Interviewer: How does a nanobody hold on to a site where oily side chains sit right beside charged ones?

Designer: That is the problem posed by the biotin carboxyl carrier protein subunit of acetyl-CoA carboxylase from Thermoprotei. The site combines a leucine-rich helical surface with a strand carrying arginines and glutamate, so a binder has to cover nonpolar surface without stranding charges away from water. The structures and outcomes discussed here all come from computation, and while plausible, they remain untested by experiment.

Interviewer: The target sequence is: MRRKFRVVLDGEVYEVEVEVEEGLSDLETLLRSLQTGIVRSVSTTGREVGARAEGAIQAPITGRVVEVRVKAGEMVDAGSTLVVMEAMKTRVEVRAPKRGRVREVYVKAGDVVKQGDPLLALA

The starting nanobody is: QVQLQESGGGLVQAGGSLRLSCVASGRSISDDANVWFRQAPGKERKFVAAIYGYVLLYAESVKGRFTISRDNAKNTVHLQMNSLKPEDTAVYYCHSWDLDADVRYWGKGTQVTVSS

Each variant is compared with the parent sequence, meaning the best design so far. In the binder's CDR3, D102 forms a salt bridge with target R32. What does D102T do?

Designer: The variant is expected to bind about as well, so the parent sequence stays. Threonine hydrogen-bonds to R32, which may compensate for the salt bridge. Binder Y52 and L57 lose their packing against target L31, and binder W97 against R32, at no evident net cost.

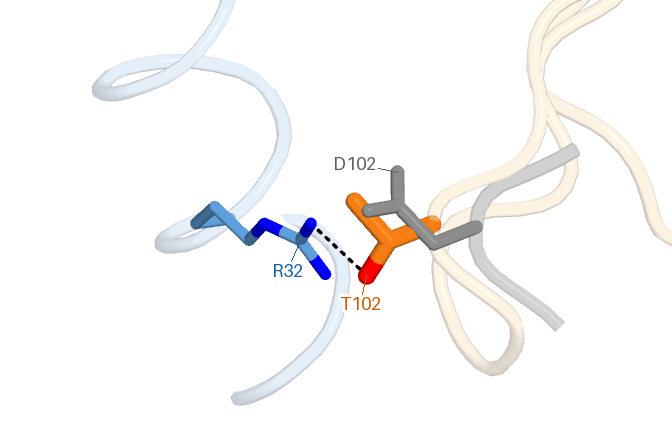
D102T beside target R32, with the old side chain gray, the new one orange and target residues blue. Here and below, any dashes link polar atoms that lie close in one sampled model; the text follows the consensus of the predictions, so the two can differ.

Interviewer: In CDR2, V55 rests against target L34 and P60. What about V55P?

Designer: That is expected to be a much weaker binder, with no reliable bound arrangement. Proline restricts the backbone, and may distort a stretch where both neighbours hydrogen-bond to the target's strand.

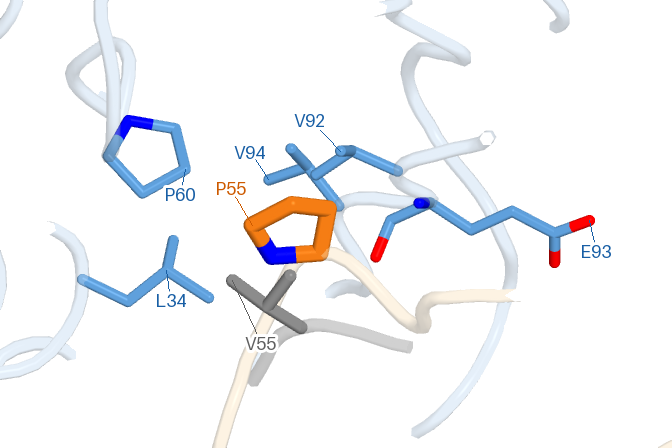
V55P laid onto the parent sequence's pose, with target L34, P60, V92, E93 and V94.

Interviewer: R104 in CDR3 forms a salt bridge with target E28, touches F5 and lies near the like charge of R3. How does R104K fare?

Designer: Predicted binding is essentially unchanged, and the edit is not kept. Lysine retains the bridge while losing both the F5 contact and the closeness to R3. Those effects may cancel, or both may be minor.

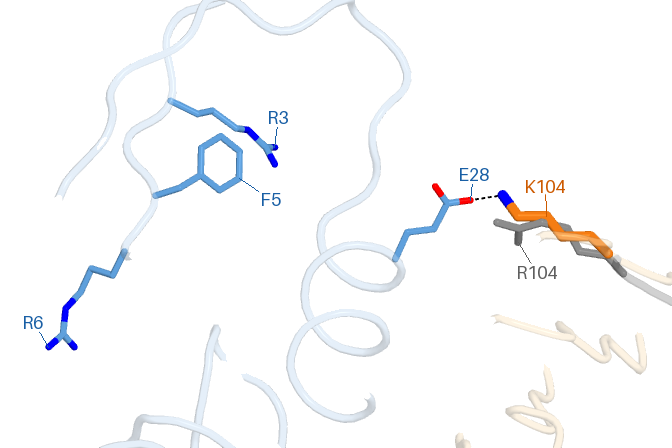
R104K with target R3, F5, R6 and E28.

Interviewer: Y54 in CDR2 makes a backbone hydrogen bond with target R95. What happens with Y54R?

Designer: A weaker binder is expected, and its placement is uncertain. Arginine could make the same backbone bond, so the side chain probably matters, perhaps through lost aromatic surface or a positive charge near R95.

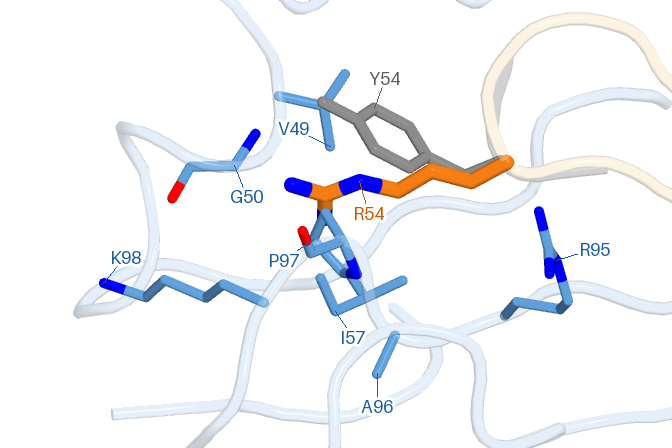
Y54R laid onto the parent sequence's pose, with target residues including R95, P97 and K98.

Interviewer: And Y54W, at that same backbone contact?

Designer: This variant is expected to be a comparable binder, so tyrosine stays. Tryptophan preserves the bond to R95 and lies against target P97, while binder F37 and Y52 lose contact with target L24 and L31, respectively. The position seems to accept either aromatic ring.

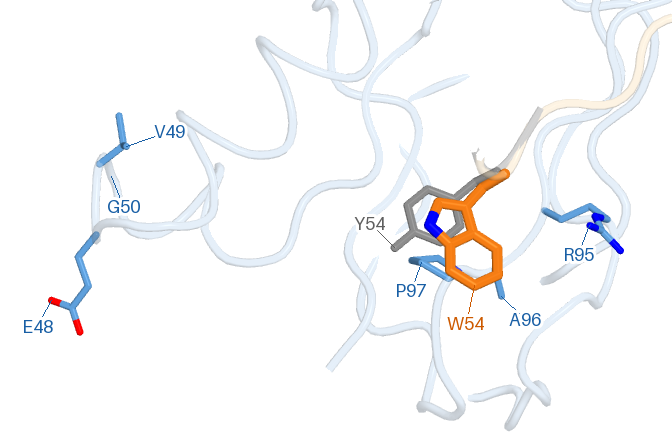
Y54W with target residues including R95, A96 and P97.

Interviewer: L99 in CDR3 touches target L31, R32 and Q35, and its backbone hydrogen-bonds to R32. What follows from L99V?

Designer: It is expected to be a weaker binder, without a dependable pose. Valine is also nonpolar, but it is shorter and branches closer to the backbone, so it probably fits the helix less well.

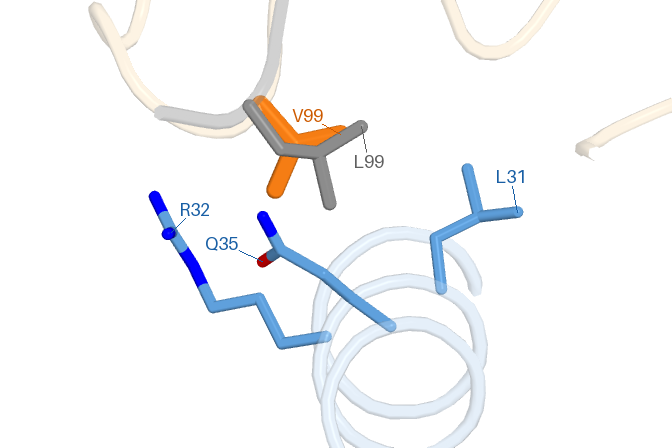
L99V with target L31, R32 and Q35.

Interviewer: Nearby in CDR3, W97 covers target E28, L31 and R32. What about W97L?

Designer: The expectation is a weaker binder, and no clear placement emerges. Tryptophan's broad ring can span a leucine and the carbon stems of charged residues, an area that leucine likely cannot cover.

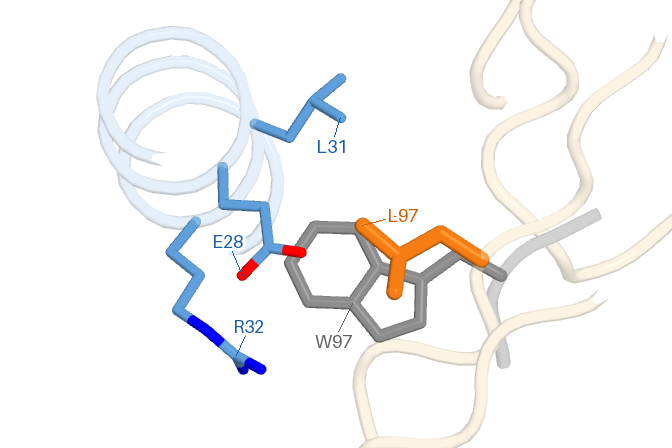
W97L with target E28, L31 and R32.

Interviewer: I51 in CDR2 only grazes target R95. What does I51Q change?

Designer: Expected binding stays about level, and the parent sequence stands. Glutamine makes no lasting target contact, and binder Y52 loses its contact with target L31. This position probably contributes little directly to the interface.

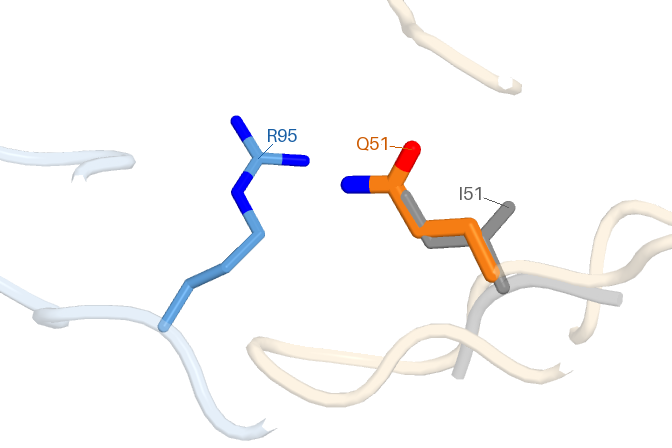
I51Q with target R95.

Interviewer: Its neighbour Y52 lies across target L31, L34, Q35 and I38. How does Y52S do?

Designer: A much weaker binder is expected, with no trustworthy pose. Serine keeps a hydroxyl but lacks the ring, presumably leaving this largely nonpolar patch of helix uncovered.

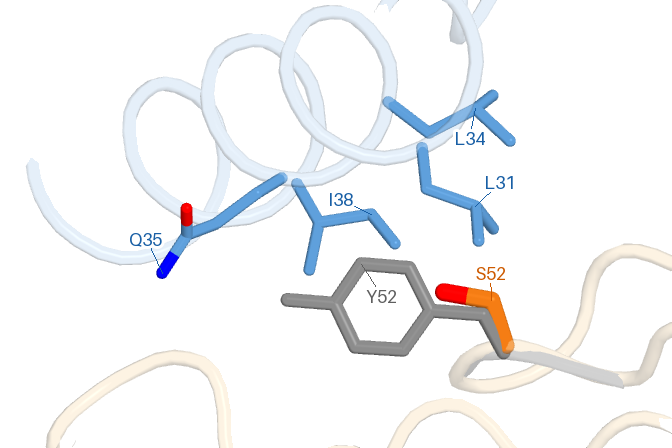
Y52S laid onto the parent sequence's pose, with target L31, L34, Q35 and I38.

Interviewer: Y58 in CDR2 pairs its backbone with target R91 and leans on R91 and E93. What about Y58F?

Designer: This is expected to be a stronger binder, and it becomes the parent sequence. Phenylalanine keeps the same contacts. Elsewhere, binder E60 approaches the like charge of target E86, and binder Y52 loses target L31. These contacts don't explain the gain, though removing the hydroxyl might make the ring easier to bury.

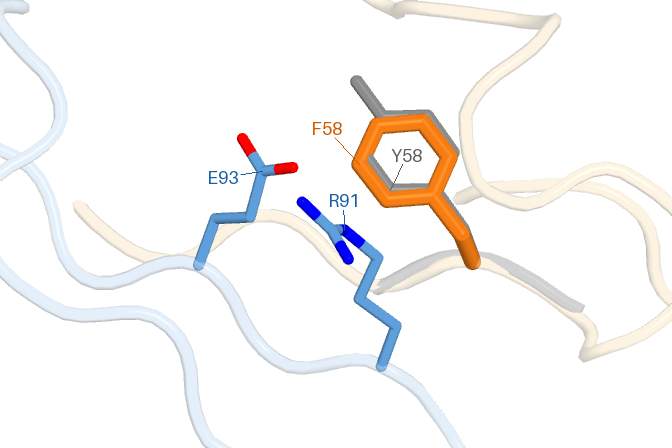
Y58F with target R91 and E93.

Interviewer: With that edit in place, what does L99S do to the binder's leucine beside target L31, R32 and Q35?

Designer: The variant is expected to be a much weaker binder and cannot be placed with confidence. Serine is small and polar, so it likely gives up even more of the helix packing than valine does.

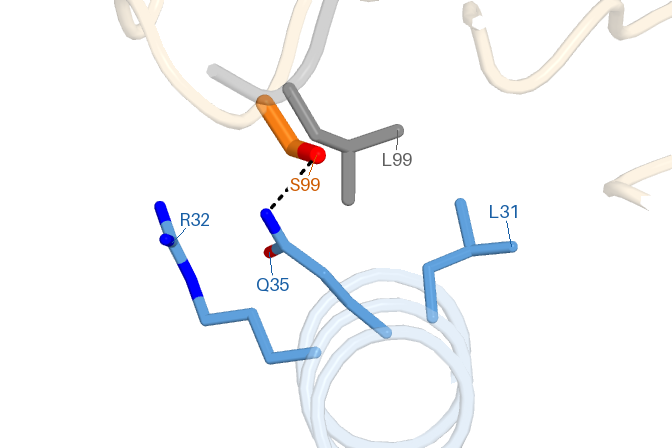
L99S with target L31, R32 and Q35.

Interviewer: L56 in CDR2 shares a backbone hydrogen bond with target E93 and touches E93 and R95. What comes of L56Y?

Designer: A stronger binder is expected, so L56Y joins Y58F in the parent sequence. Tyrosine keeps the backbone bond and the packing against R95, though not against E93. Its ring may suit arginine's flat charged group. Other shifts could contribute: binder R104 gains packing with target E28, and binder E60 is no longer close to target E86, although binder L57 loses target L31.

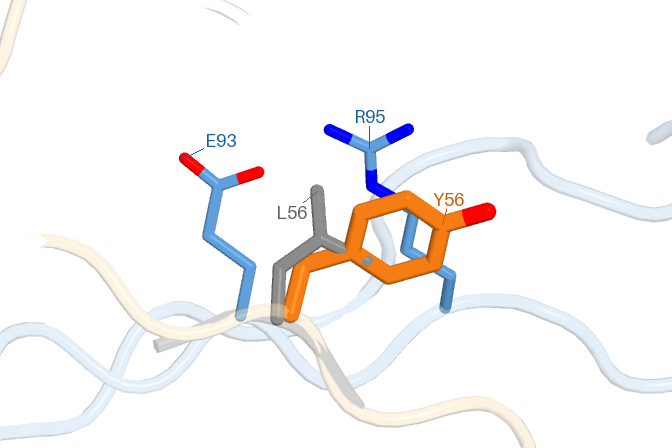
L56Y with target E93 and R95.

Interviewer: Binder F58 now sits against target R91 and E93. What about F58Q?

Designer: That is expected to be a weaker binder, so phenylalanine remains. Glutamine keeps the backbone bond and packing with R91 but loses E93. A ring that spans both side chains appears to add something beyond backbone pairing.

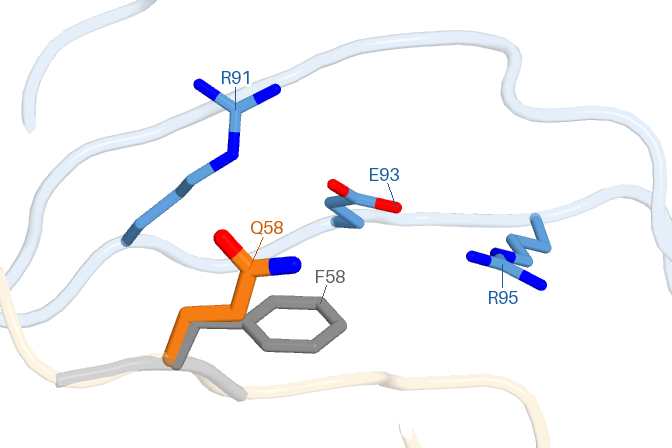
F58Q with target R91, E93 and R95.

Interviewer: Binder L99 still contacts target L31, R32 and Q35. How does L99H fare?

Designer: It is expected to be a much weaker binder. The pose shifts, and histidine finds no stable contact. Binder D100 loses its hydrogen bond to Q35, and binder R104 its packing against target E28. Together with valine and serine, this suggests that the spot needs both leucine's shape and its nonpolar character.

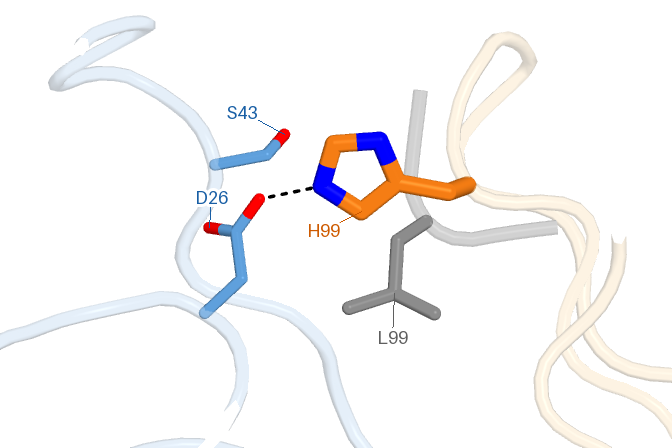
L99H with target D26 and S43, the earlier binder laid onto the variant's pose.

Interviewer: G53 in CDR2 just brushes target I38. What does G53A do?

Designer: The variant is expected to be a stronger binder, and the edit is carried forward. Alanine settles against I38, although binder L99 loses contact with target L31. The added methyl probably fills a small nonpolar gap, and may also steady the loop.

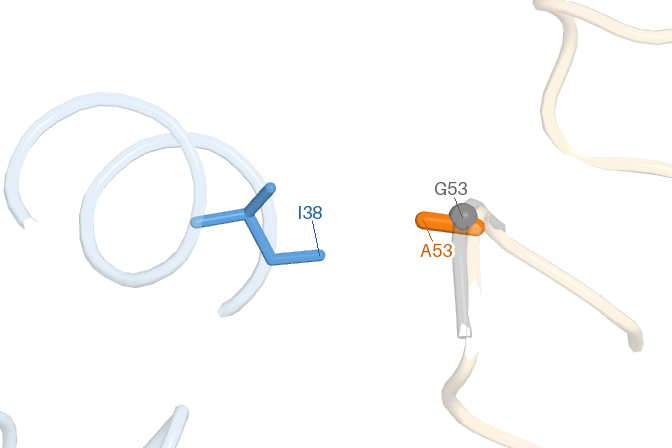
G53A with target I38.

Interviewer: In this parent sequence, binder Y52 touches target L34, Q35 and I38. What about Y52T?

Designer: A much weaker binder is expected, and no convincing pose appears. Threonine, like serine, is probably too short to replace the ring against the helix.

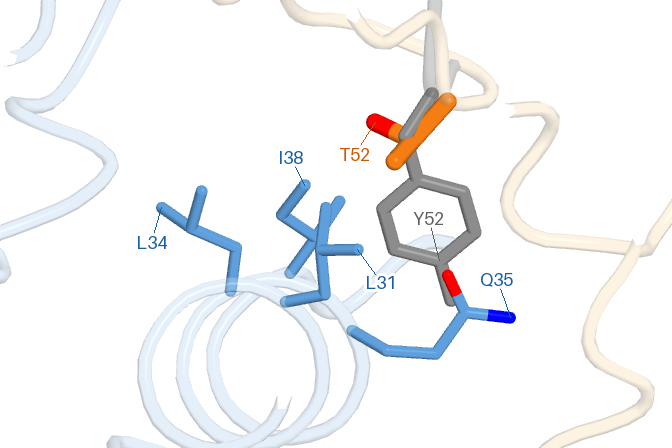
Y52T with target L31, L34, Q35 and I38.

Interviewer: And Y52R, against that same patch?

Designer: It is expected to be a weaker binder, so tyrosine stays. Arginine touches target L34 and hydrogen-bonds to the backbone of L31, but gives up Q35 and I38. Binder A53 gains target T36, while binder R104 nears the like charge of target R32. Binder Y54 and L57 lose target I38 and L34, respectively, and binder L99 loses its backbone bond to R32. A long, flexible side chain seems to replace the ring only in part.

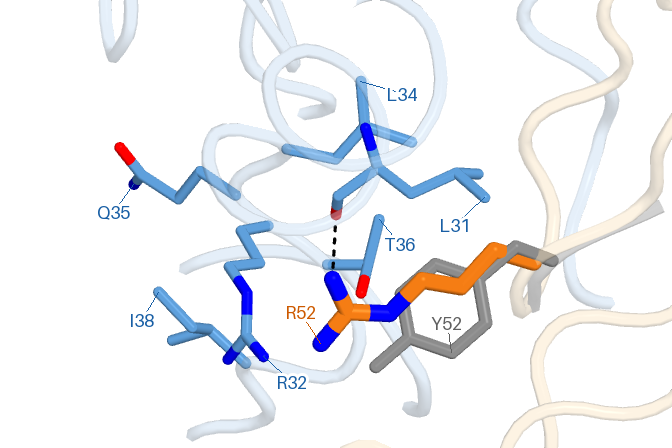
Y52R with target L31, R32, L34, Q35, T36 and I38.

Interviewer: Which design comes out best overall?

Designer: The one carrying G53A, L56Y and Y58F, all in CDR2. It is expected to be a much stronger binder than the start, with moderate confidence in the modelled interface.

Its sequence is: QVQLQESGGGLVQAGGSLRLSCVASGRSISDDANVWFRQAPGKERKFVAAIYAYVYLFAESVKGRFTISRDNAKNTVHLQMNSLKPEDTAVYYCHSWDLDADVRYWGKGTQVTVSS

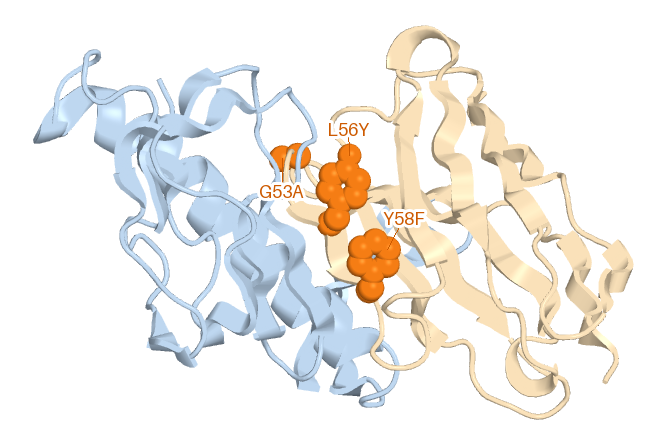
The final complex, with the target pale blue, the binder pale orange and the side chains from G53A, L56Y and Y58F as orange spheres.

Interviewer: So what does this target want from a binder?

Designer: The predictions favor a CDR2 that engages both strand and helix. Binder positions 54, 56 and 58 pair their backbones with target R95, E93 and R91, and aromatic side chains suit all of them: tyrosine or tryptophan at 54, tyrosine at 56 and phenylalanine at 58. Against the helix, they favor the binder's Y52 ring, a methyl at 53 to meet target I38, and W97 and L99 from CDR3. Binder V55 and L57 add nonpolar packing around target L34.

The polar contacts tested look more forgiving, with aspartate or threonine at binder 102 facing target R32, and arginine or lysine at 104 facing target E28. The predictions argue against proline at binder 55, arginine at 52 or 54, glutamine at 58, histidine at 99, and smaller side chains at 52, 97 or 99.